Binding this target means covering a greasy patch that sits inside a ring of charge. The target is a DNA-binding transcriptional regulator of the MarR family, from Micrococcales. At the site considered here, its helices present Trp37, Leu30 and Ile81 as apolar surface. Around them lie the basic residues Arg20, Lys41, Arg44 and Arg84, and polar ones such as Ser29, Asn33 and Asn78. A binder must bury the first group without leaving the others poorly matched.

Everything said here about structure and binding was computed, not measured in a laboratory.

Target sequence: MSIDESDEVMRSRLDHTINRDHYTPALVSLVSNYLLWGGSKVFRHHFGLGTNEWRILSALSNHPGISASEVTAVLEVNKSIASRSTTVLLERNLIRILIEGGARRMYLTAQGVEVHNAMVPIALERERVLQSGLTEDEVGQLQSLLLRVIDGAPGLKLLDEEYLAEPSLTTSLD

The starting binder was a 78-residue helical miniprotein that met the target with its helices 1 and 3.

Starting binder sequence: NEDLEEVYEDMLDQLEDFAQQARDFLGPDDDLDFDLADIIEKFKKKAKKVKNIDELMEVFEDSMYEIQQKAAEKQAQR

Folding the sequences together gives this model.
């Protein structure tokens, strides 16, 4: 390990790094980004809807009647963006919110179903192309392995709680 | 507007994260580094001129797509 004294910065790769090709979170994030942003351009061109609107329609196709808060959680975006996406879908009459049992529940309308069904084959073709280097068995294995990785999330939550209970590491590095 | 500023900072973080993911995956490449920095600087300039979240979202989606396109171009050259 060496530091270039002229700038007081490290210009060389560190001896101990996370290898990006062998770090699952980095690979998953990159795959997601390849799918999302081209898909957003395509969906906006054909439907006037972006990736967030697609994700809401898709969530409701699988889980009719989930709450507005559950939909916001699925999007994993700023509340203002989630609210905007919901508003766009309401204004175009693609979803409807009903008060049922004291909760605000979201549903696709008939027009929302039609738009969703037109978007599905595009989404599936894009997935097929991205995975074209894999056999059908390899795709199934990949999906099964990713689901098993997701099963580790409760253990990660516990670990995160342990680290959050510790003093900040940067405070001790002074 | 506080909502717009919060959204802008979150979007900038996402752009920088994606650019870093591309650099990490593709390895050292001065032309890629320049192109990715240029995309992010253009986002910052355009974002200063937007008046609402709709305009900001459009600039953001365009910028994320440009990062994806540059990454795909360099990957095809590998």
């Amino acid at each position: 390990m060496s530091i270039d004294e002229s700038d007081e910065v490290m210009r060389s790769r560190l001896d101990h790094t996370i290898n990006r090709d062998h770090y699952t979170p980095a690979l998953v994030s990159l795959v997601s980004n390849y799918l999302l942003w081209g898909g957003s351009k395509v969906f906006r061109h054909h439907f006037g809807l972006g990736t967030n609107e697609w994700r809401i329609l898709s969530a409701l196709s699988n889980h009719p009647g989930i709450s507005a808060s559950e939909v916001t959680a699925v999007l994993e975006v700023n509340k203002s963006i989630a609210s905007r996406s919901t508003t766009v879908l309401l204004e175009r009459n693609l979803i409807r919110i009903l008060i049922e049992g004291g909760a605000r529940r979201m549903y696709l309308t008939a027009q929302g179903v039609e738009v969703h069904n037109a978007m599905v084959p595009i989404a599936l073709e894009r997935e097929r192309v991205l995975q074209s280097g894999l056999t059908e068995d390899e795709v199934g294995q990949l999906q099964s392995l990713l689901l098993r990785v997701i099963d580790g999330a409760p253990g990660l939550k516990l670990l995160d709680e342990e680290y959050l209970a510790e003093p900040s590491l940067t405070t001790s590095l002074d | 507007n506080e909502d717009l500023e919060e959204v802008y900072e979150d979007m900038l973080d996402q752009l920088e994260d994606f650019a870093q993911q591309a650099r990490d995956f593709l390895g050292p490449d001065d032309d890629l580094d320049f192109d990715l920095a240029d995309i992010i600087e253009k986002f910052k300039k355009k974002a200063k001129k937007v008046k609402n979240i709709d305009e900001l979202m459009e600039v953001f989606e365009d910028s994320m797509y440009e990062i994806q396109q540059k990454a795909a171009e360099k990957q095809a050259q590998r």

In the starting model, binder Phe18, Phe60, Met64 and Tyr65 lay against target Trp37, while binder Val7, Met11 and Met57 covered target Ile81. Binder Asp54, Glu61 and Asp62 formed salt bridges with target Arg84, Arg44 and Lys41. Each step below changed the working design, meaning the best version so far.

## Step 1: p.Leu26Glu + p.Tyr65Met + p.Ala72Tyr

Against the target, the p.Leu26Glu + p.Tyr65Met + p.Ala72Tyr form was predicted to perform far worse than the working design, which stayed unchanged. Binder Tyr65, on helix 3, had covered target Trp37, Gly38 and Lys41. Binder Leu26 and Ala72 had only grazed target Arg20 and Tyr34. The variant's placement was too uncertain to read new contacts. Losing the aromatic ring at 65 may have mattered, but three edits came together and the blame cannot be divided.

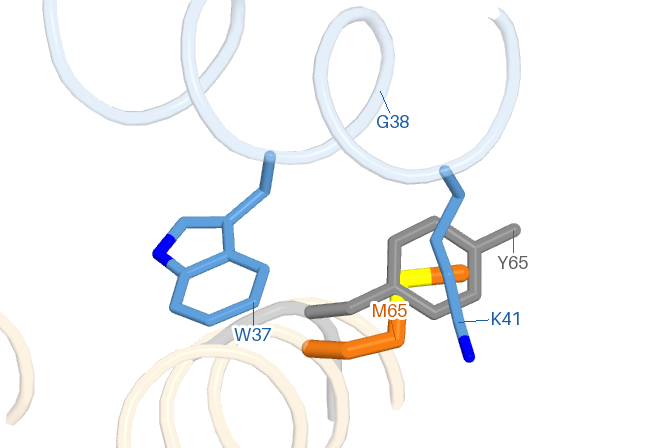
Close-up of p.Tyr65Met, with the old side chain in gray, the new one in orange and target Trp37, Gly38 and Lys41 in blue. These views use one predicted model apiece and draw its polar contacts as dashes; only those that persist from model to model count as bonds in the text.

## Step 2: p.Tyr65Ser

p.Tyr65Ser likely made the binder a much looser one than the working design, and it was dropped. This edit tested helix 3 position 65 alone. Tyrosine had rested on target Trp37, Gly38 and Lys41; with serine, the model no longer settled on a reliable arrangement. Serine is small and polar, so it probably could not replace the broad aromatic surface that tyrosine offered.

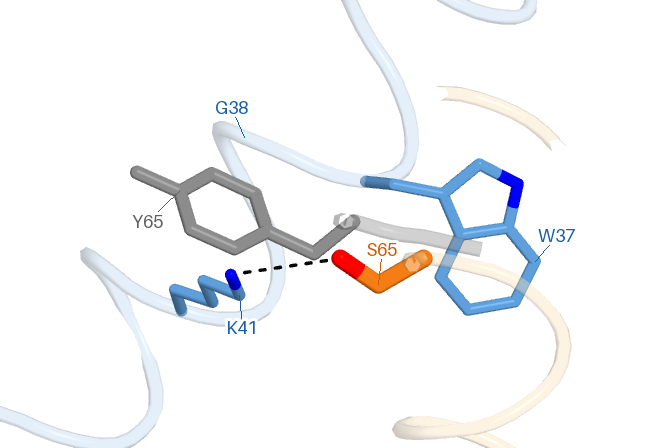
Close-up of p.Tyr65Ser beside target Trp37, Gly38 and Lys41.

## Step 3: p.Val7His

In silico, the p.Val7His variant's affinity declined relative to the working design, which was kept. Binder Val7, near the start of helix 1, had nestled against target Asn78 and Ile81. The histidine version gave no dependable view of the interface, so its own contacts are unknown. A plausible reason for the decline is that histidine is more polar than valine and suits the apolar side chain of target Ile81 less well.

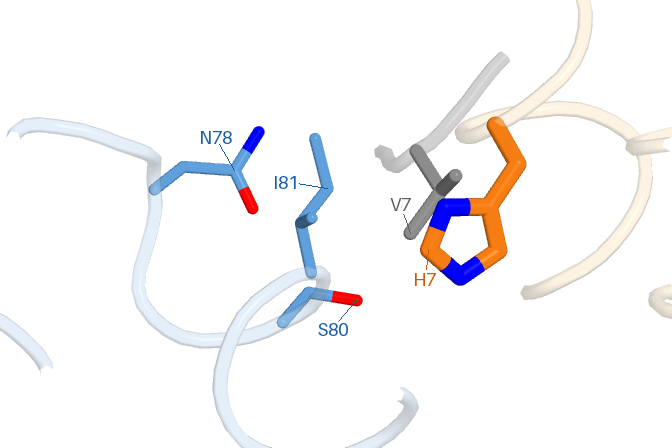
Close-up of p.Val7His near target Asn78, Ser80 and Ile81.

## Step 4: p.Asp3Glu + p.Glu6Ser + p.Met64Gly + p.Gln68Ile

With p.Asp3Glu + p.Glu6Ser + p.Met64Gly + p.Gln68Ile applied, binding to the target was presumably enhanced, and all four edits entered the working design. On helix 1, binder Glu3 gained a hydrogen bond to target Ser80, where Asp3 had made only slight contact, and Ser6 came near target Asn78. On helix 3, Gly64 gave up most of Met64's contact with target Trp37, while Ile68 kept Gln68's contact with target Tyr34 and added Trp37.

Elsewhere, binder Asp10 gained a hydrogen bond to target Asn78, Leu15 reached target Trp37 and Ile53 reached target Arg84. In exchange, binder Glu61 lost its hydrogen bond to target Ser40, Tyr65 its contact with Trp37, and Ala71 its contact with Tyr34. Apolar isoleucine probably suited the aromatic surroundings at 68, though no single edit can be credited.

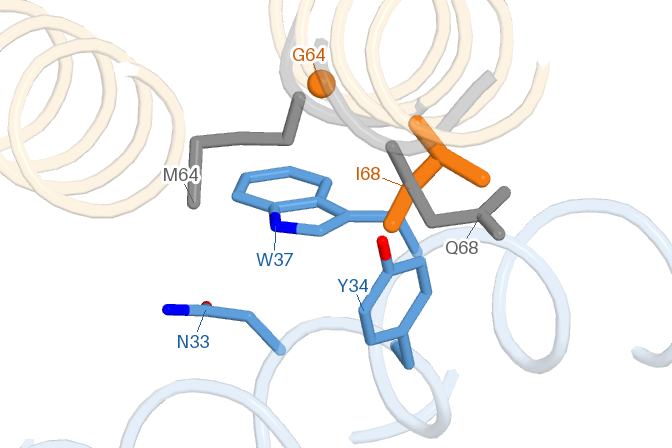
Close-up of p.Gln68Ile and p.Met64Gly around target Asn33, Tyr34 and Trp37.

## Step 5: p.Phe18Leu

p.Phe18Leu appeared to have no effect on predicted binding to the target, and the working design kept Phe18. On helix 1, both phenylalanine and leucine lay against target Asn33 and Trp37. With leucine, binder Ile68 also touched target Asn33, but binder Leu15 lost its contact with target Trp37. Both side chains are sizeable and apolar, which may be what this position chiefly requires.

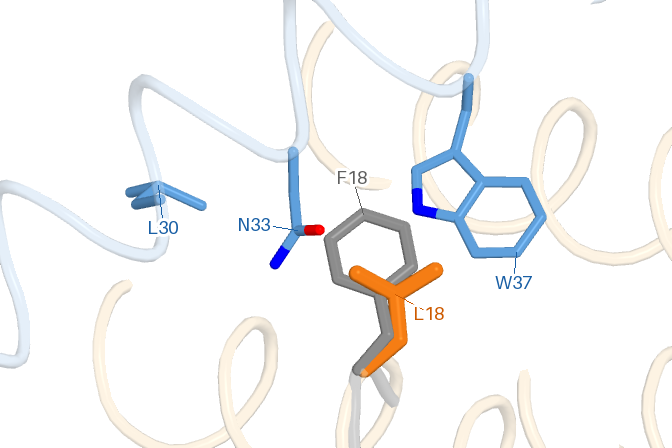
Close-up of p.Phe18Leu against target Leu30, Asn33 and Trp37.

## Step 6: p.Asp10Tyr

Against the target, the p.Asp10Tyr form was predicted to perform better than the working design, and it was carried forward. Binder Asp10, on helix 1, had made a hydrogen bond to target Asn78. Tyr10 instead spread over target Val77, Asn78 and Ile81, and neighboring binder Met11 regained contact with Ile81. The larger aromatic side chain likely covered more of this partly apolar surface than the short, charged aspartate could.

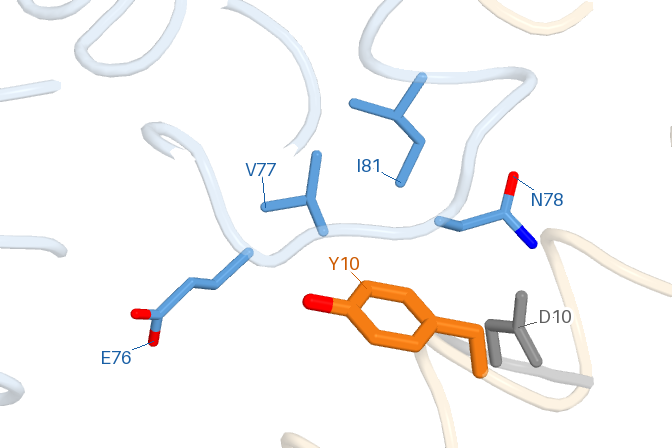
Close-up of p.Asp10Tyr over target Glu76, Val77, Asn78 and Ile81.

## Step 7: p.Val7Arg

p.Val7Arg likely made the binder a much looser one than the working design, so Val7 remained. By this stage, binder Val7 on helix 1 was lying against target Ile81. Once arginine replaced it, no trustworthy arrangement of the two proteins emerged, and the new contacts cannot be described. As a likely reason, arginine is long and positively charged, a poor exchange for a compact apolar side chain facing isoleucine.

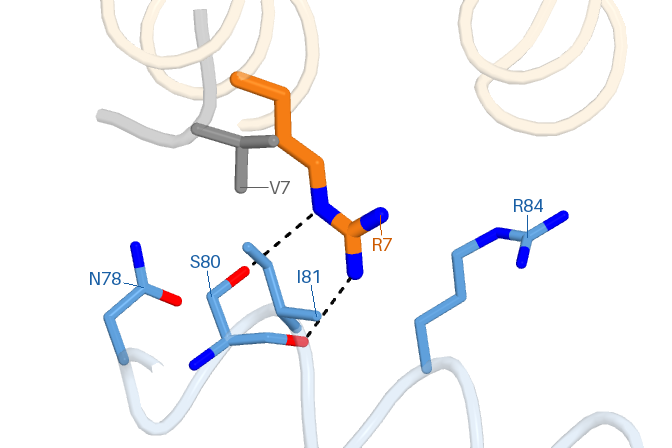
Close-up of p.Val7Arg near target Asn78, Ser80, Ile81 and Arg84.

## Step 8: p.Met11Phe

In silico, the p.Met11Phe variant's affinity declined relative to the working design, which kept Met11. This helix 1 residue had rested on target Ile81, and phenylalanine did the same. The listed contacts therefore do not explain the loss. One possibility is that the rigid ring fitted less comfortably than methionine's flexible chain.

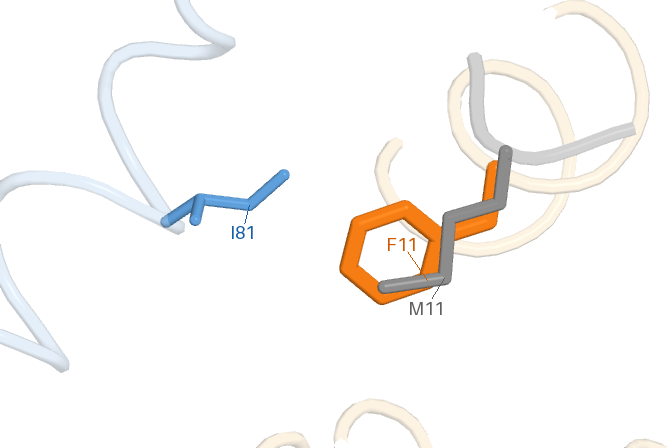
Close-up of p.Met11Phe against target Ile81.

## Step 9: p.Tyr10Asn

With p.Tyr10Asn applied, binding to the target was presumably much reduced, and the working design kept Tyr10. The tyrosine on helix 1 had covered target Val77, Asn78 and Ile81. Asparagine retained only a faint touch on target Asn78, and binder Met11 also lost its contact with target Ile81. Asparagine is smaller and lacks an aromatic ring, so it probably left this part of the target uncovered.

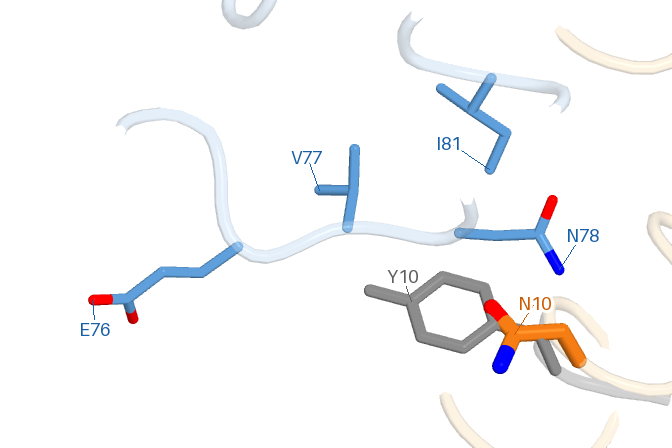
Close-up of p.Tyr10Asn near target Glu76, Val77, Asn78 and Ile81.

## Step 10: p.Gln21Leu

p.Gln21Leu appeared to improve predicted binding to the target, and Leu21 joined the working design. Binder Gln21, on helix 1, had made hydrogen bonds to target Ser29 and Asn33. Leucine gave those up and lay against target Ala26 and Ser29 instead. Apolar contact, without the need to satisfy a buried polar group, may have been worth more here than the two hydrogen bonds.

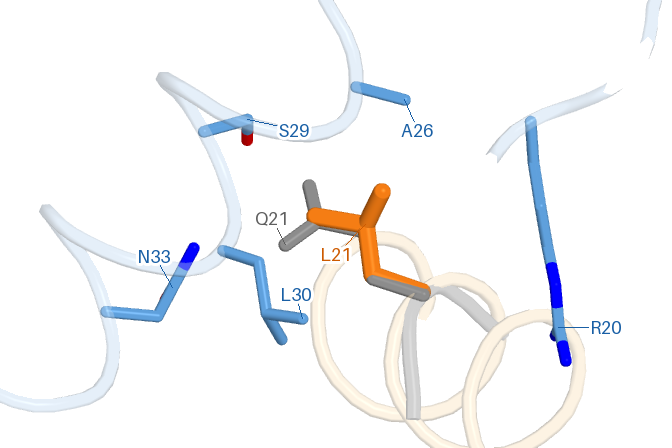
Close-up of p.Gln21Leu among target Arg20, Ala26, Ser29, Leu30 and Asn33.

## Step 11: p.Tyr10Ala + p.Met11Ile + p.Ile68Thr + p.Ala71Lys

Against the target, the p.Tyr10Ala + p.Met11Ile + p.Ile68Thr + p.Ala71Lys form was predicted to perform far worse than the working design, and none of it was kept. On helix 1, Ala10 kept only a trace of contact with target Asn78, and Ile11 only a trace with target Ile81. On helix 3, Thr68 held on to target Trp37 but lost Tyr34. Lys71 gained contact with target Leu30 and Tyr34, including a hydrogen bond to Tyr34.

Binder Glu3 also lost its contacts with target Ser80. The shrinkage at position 10 probably contributed, but the combination does not isolate it. The gains by Lys71 did not rescue the variant.

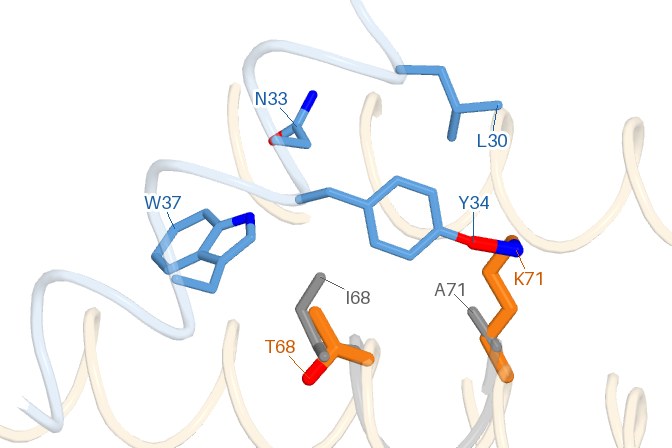
Close-up of p.Ile68Thr and p.Ala71Lys near target Leu30, Asn33, Tyr34 and Trp37.

## Step 12: p.Met11Leu

p.Met11Leu likely made the binder a much looser one than the working design, so Met11 stayed. Leucine still rested on target Ile81 from helix 1, as methionine had. The one recorded loss was elsewhere: binder Leu15 no longer reached target Trp37. That seems a small change beside so large a predicted decline, and the contacts do not fully account for it. Methionine's longer, unbranched chain may have suited the position better.

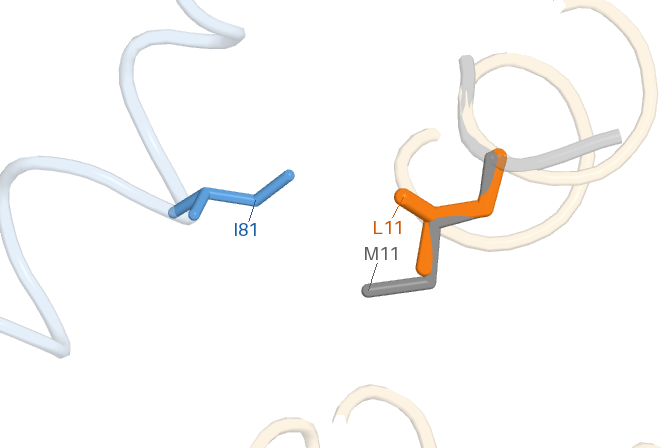
Close-up of p.Met11Leu against target Ile81.

## Step 13: p.Asp54Glu + p.Glu61Trp + p.Gly64Val

In silico, the p.Asp54Glu + p.Glu61Trp + p.Gly64Val variant's affinity declined sharply relative to the working design, which was retained. All three positions lie on helix 3. Binder Asp54 had formed a salt bridge with target Arg84, and Glu61 one with target Arg44 while also touching Ser40. Gly64 had only brushed target Trp37. The variant's arrangement was too uncertain to interpret. Tryptophan cannot supply the negative charge that Glu61 offered to Arg44, a likely cost, though the three edits cannot be separated.

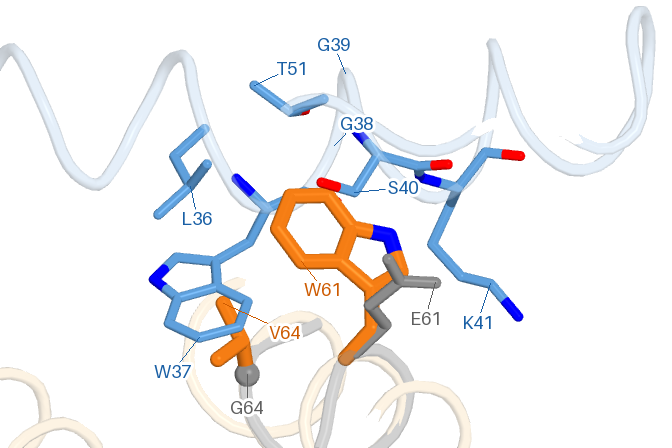
Close-up of p.Glu61Trp and p.Gly64Val, with the variant laid onto the earlier design's pose, near target Leu36, Trp37, Gly38, Gly39, Ser40, Lys41 and Thr51.

## Step 14: p.Phe25Leu + p.Leu26Val + p.Met57Gln

With p.Phe25Leu + p.Leu26Val + p.Met57Gln applied, binding to the target was presumably reduced, and the working design was unchanged. On helix 1, Leu25 kept Phe25's contact with target Leu30 and added Tyr34, but the backbone hydrogen bond from position 25 to target Arg20 disappeared. Val26 lost Leu26's light contact with Arg20. On helix 3, Gln57 made only marginal contact with target Arg44, Asn52 and Ile81, where Met57 had lain firmly against Ile81. Polar glutamine was probably a weaker partner for Ile81, but its share of the decline is unknown.

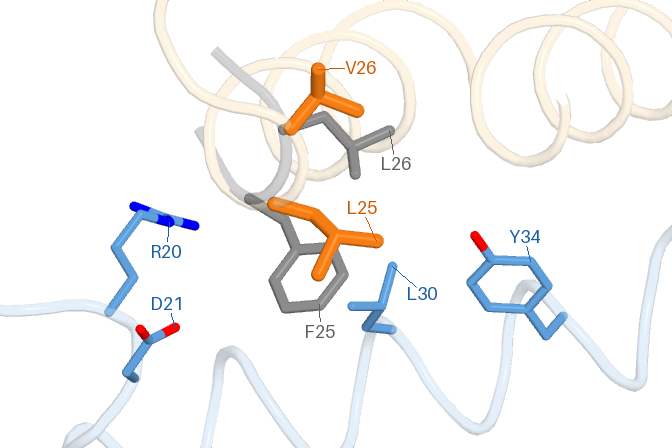
Close-up of p.Phe25Leu and p.Leu26Val near target Arg20, Asp21, Leu30 and Tyr34.

## Step 15: p.Ala22Val + p.Phe60Ala + p.Glu73Ala

p.Ala22Val + p.Phe60Ala + p.Glu73Ala appeared to improve predicted binding to the target, and all three edits were carried forward. On helix 1, Val22 made slight contact with target Leu30, where Ala22 had made none. On helix 3, Ala60 barely met target Trp37, which Phe60 had covered; position 73 had no steady target contact before or after.

Binder Met11 moved from target Ile81 to Trp37, Gln14 also met Trp37, and Phe18 added Tyr34. Binder Glu3 lost its hydrogen bond to target Ser80, and Asp24 its backbone hydrogen bond to target Arg20. Removing the bulky ring at 60 may have let helix 1 residues share Trp37, but the edits were not tested apart.

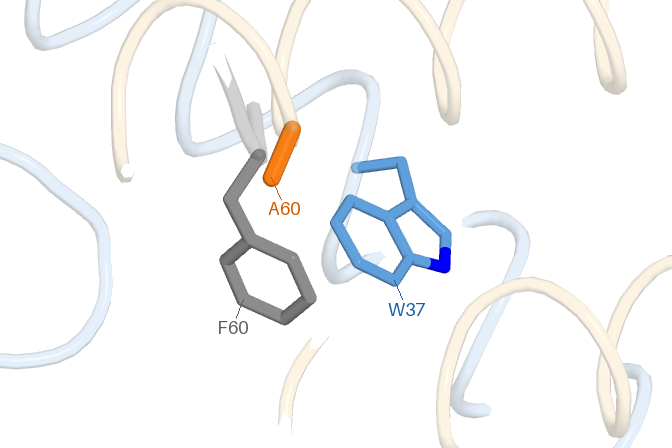
Close-up of p.Phe60Ala beside target Trp37.

## Step 16: p.Leu15Pro + p.Leu21Ile + p.Glu61Asp

Against the target, the p.Leu15Pro + p.Leu21Ile + p.Glu61Asp form was predicted to perform far worse than the working design, and it was set aside. On helix 1, binder Leu15 had touched target Trp37, and Leu21 had covered Ala26, Ser29 and Leu30. On helix 3, Glu61 had met Ser40 and bridged to Arg44. No reliable arrangement replaced these contacts. Proline commonly disrupts helices, so Pro15 is a plausible culprit, but the other two edits cannot be cleared.

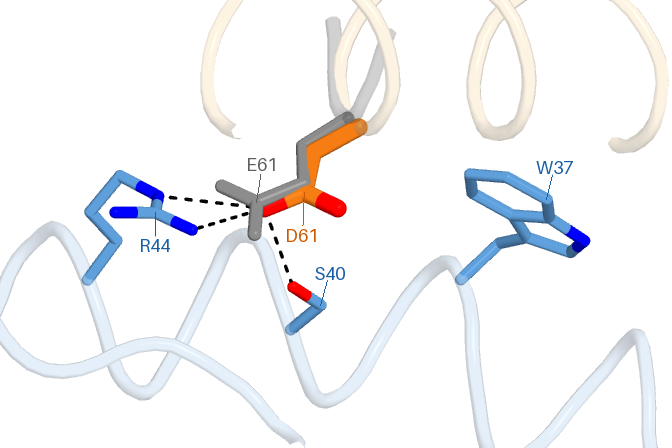
Close-up of p.Glu61Asp near target Trp37, Ser40 and Arg44.

## Step 17: p.Glu3Tyr + p.Leu21Thr + p.Ala60Leu

p.Glu3Tyr + p.Leu21Thr + p.Ala60Leu likely made the binder a much looser one than the working design, and it was not adopted. On helix 1, Tyr3 lost the slight contact Glu3 had with target Ser80, and Thr21 kept target Leu30 but lost Ala26 and Ser29. On helix 3, Leu60 lay against target Trp37. Meanwhile binder Met11 returned to target Ile81, and Met11, Gln14 and Leu15 all lost Trp37. Leucine's extra bulk at 60 may have displaced them, though the three edits acted together.

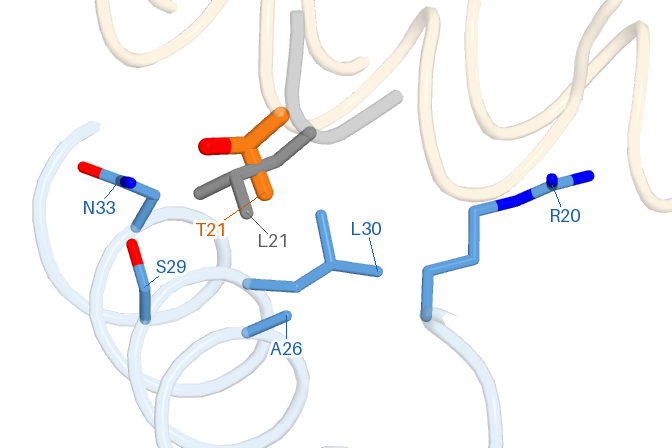
Close-up of p.Leu21Thr near target Arg20, Ala26, Ser29, Leu30 and Asn33.

## The resulting design

The best design overall was the version reached at step 15, predicted to bind far better than the starting binder.

Final binder sequence: NEELESVYEYMLDQLEDFAQLVRDFLGPDDDLDFDLADIIEKFKKKAKKVKNIDELMEVAEDSGYEIIQKAAAKQAQR

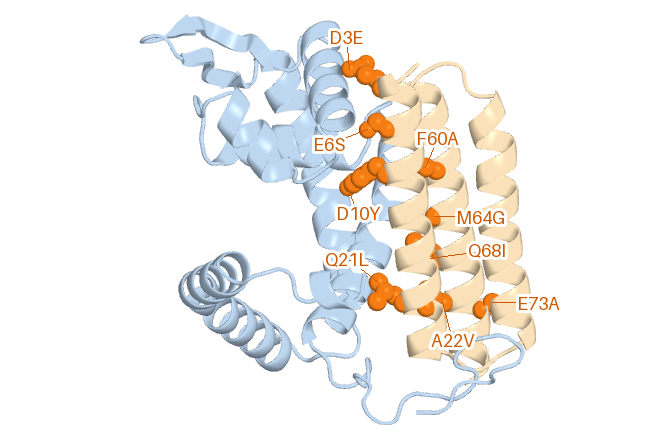
The whole final complex, with the target in pale blue, the binder in pale orange and the side chains that differ from the start as orange spheres.

## What this target wants from a binder

The predictions favor an apolar face on helix 1. Val7 should stay small and apolar against target Ile81, since histidine and arginine both fared worse. Position 10 favors tyrosine over aspartate or asparagine, covering target Val77, Asn78 and Ile81. Met11 was best left alone: phenylalanine and leucine each lowered predicted binding. Position 18 accepted either phenylalanine or leucine. Leucine at 21 outperformed glutamine; isoleucine and threonine appeared there only in losing combinations.

On helix 3, the predictions favor tyrosine at 65, beside target Gly38 and Lys41, and serine was a poor substitute. Isoleucine at 68, against target Tyr34 and Trp37, and alanine at 60 both belonged to improving combinations, so their individual worth is less certain. Filling 60 or 64 again coincided with losses, also in combinations.

Around this core, acidic residues suit the target's basic rim: in the final model, binder Asp24, Asp54, Glu61 and Asp62 form salt bridges with target Arg20, Arg84, Arg44 and Lys41. Changes at 54 and 61 accompanied large predicted losses, though never alone. The predictions advise against polar or charged replacements at 7, small ones at 10 and 65, and, more tentatively, proline within helix 1.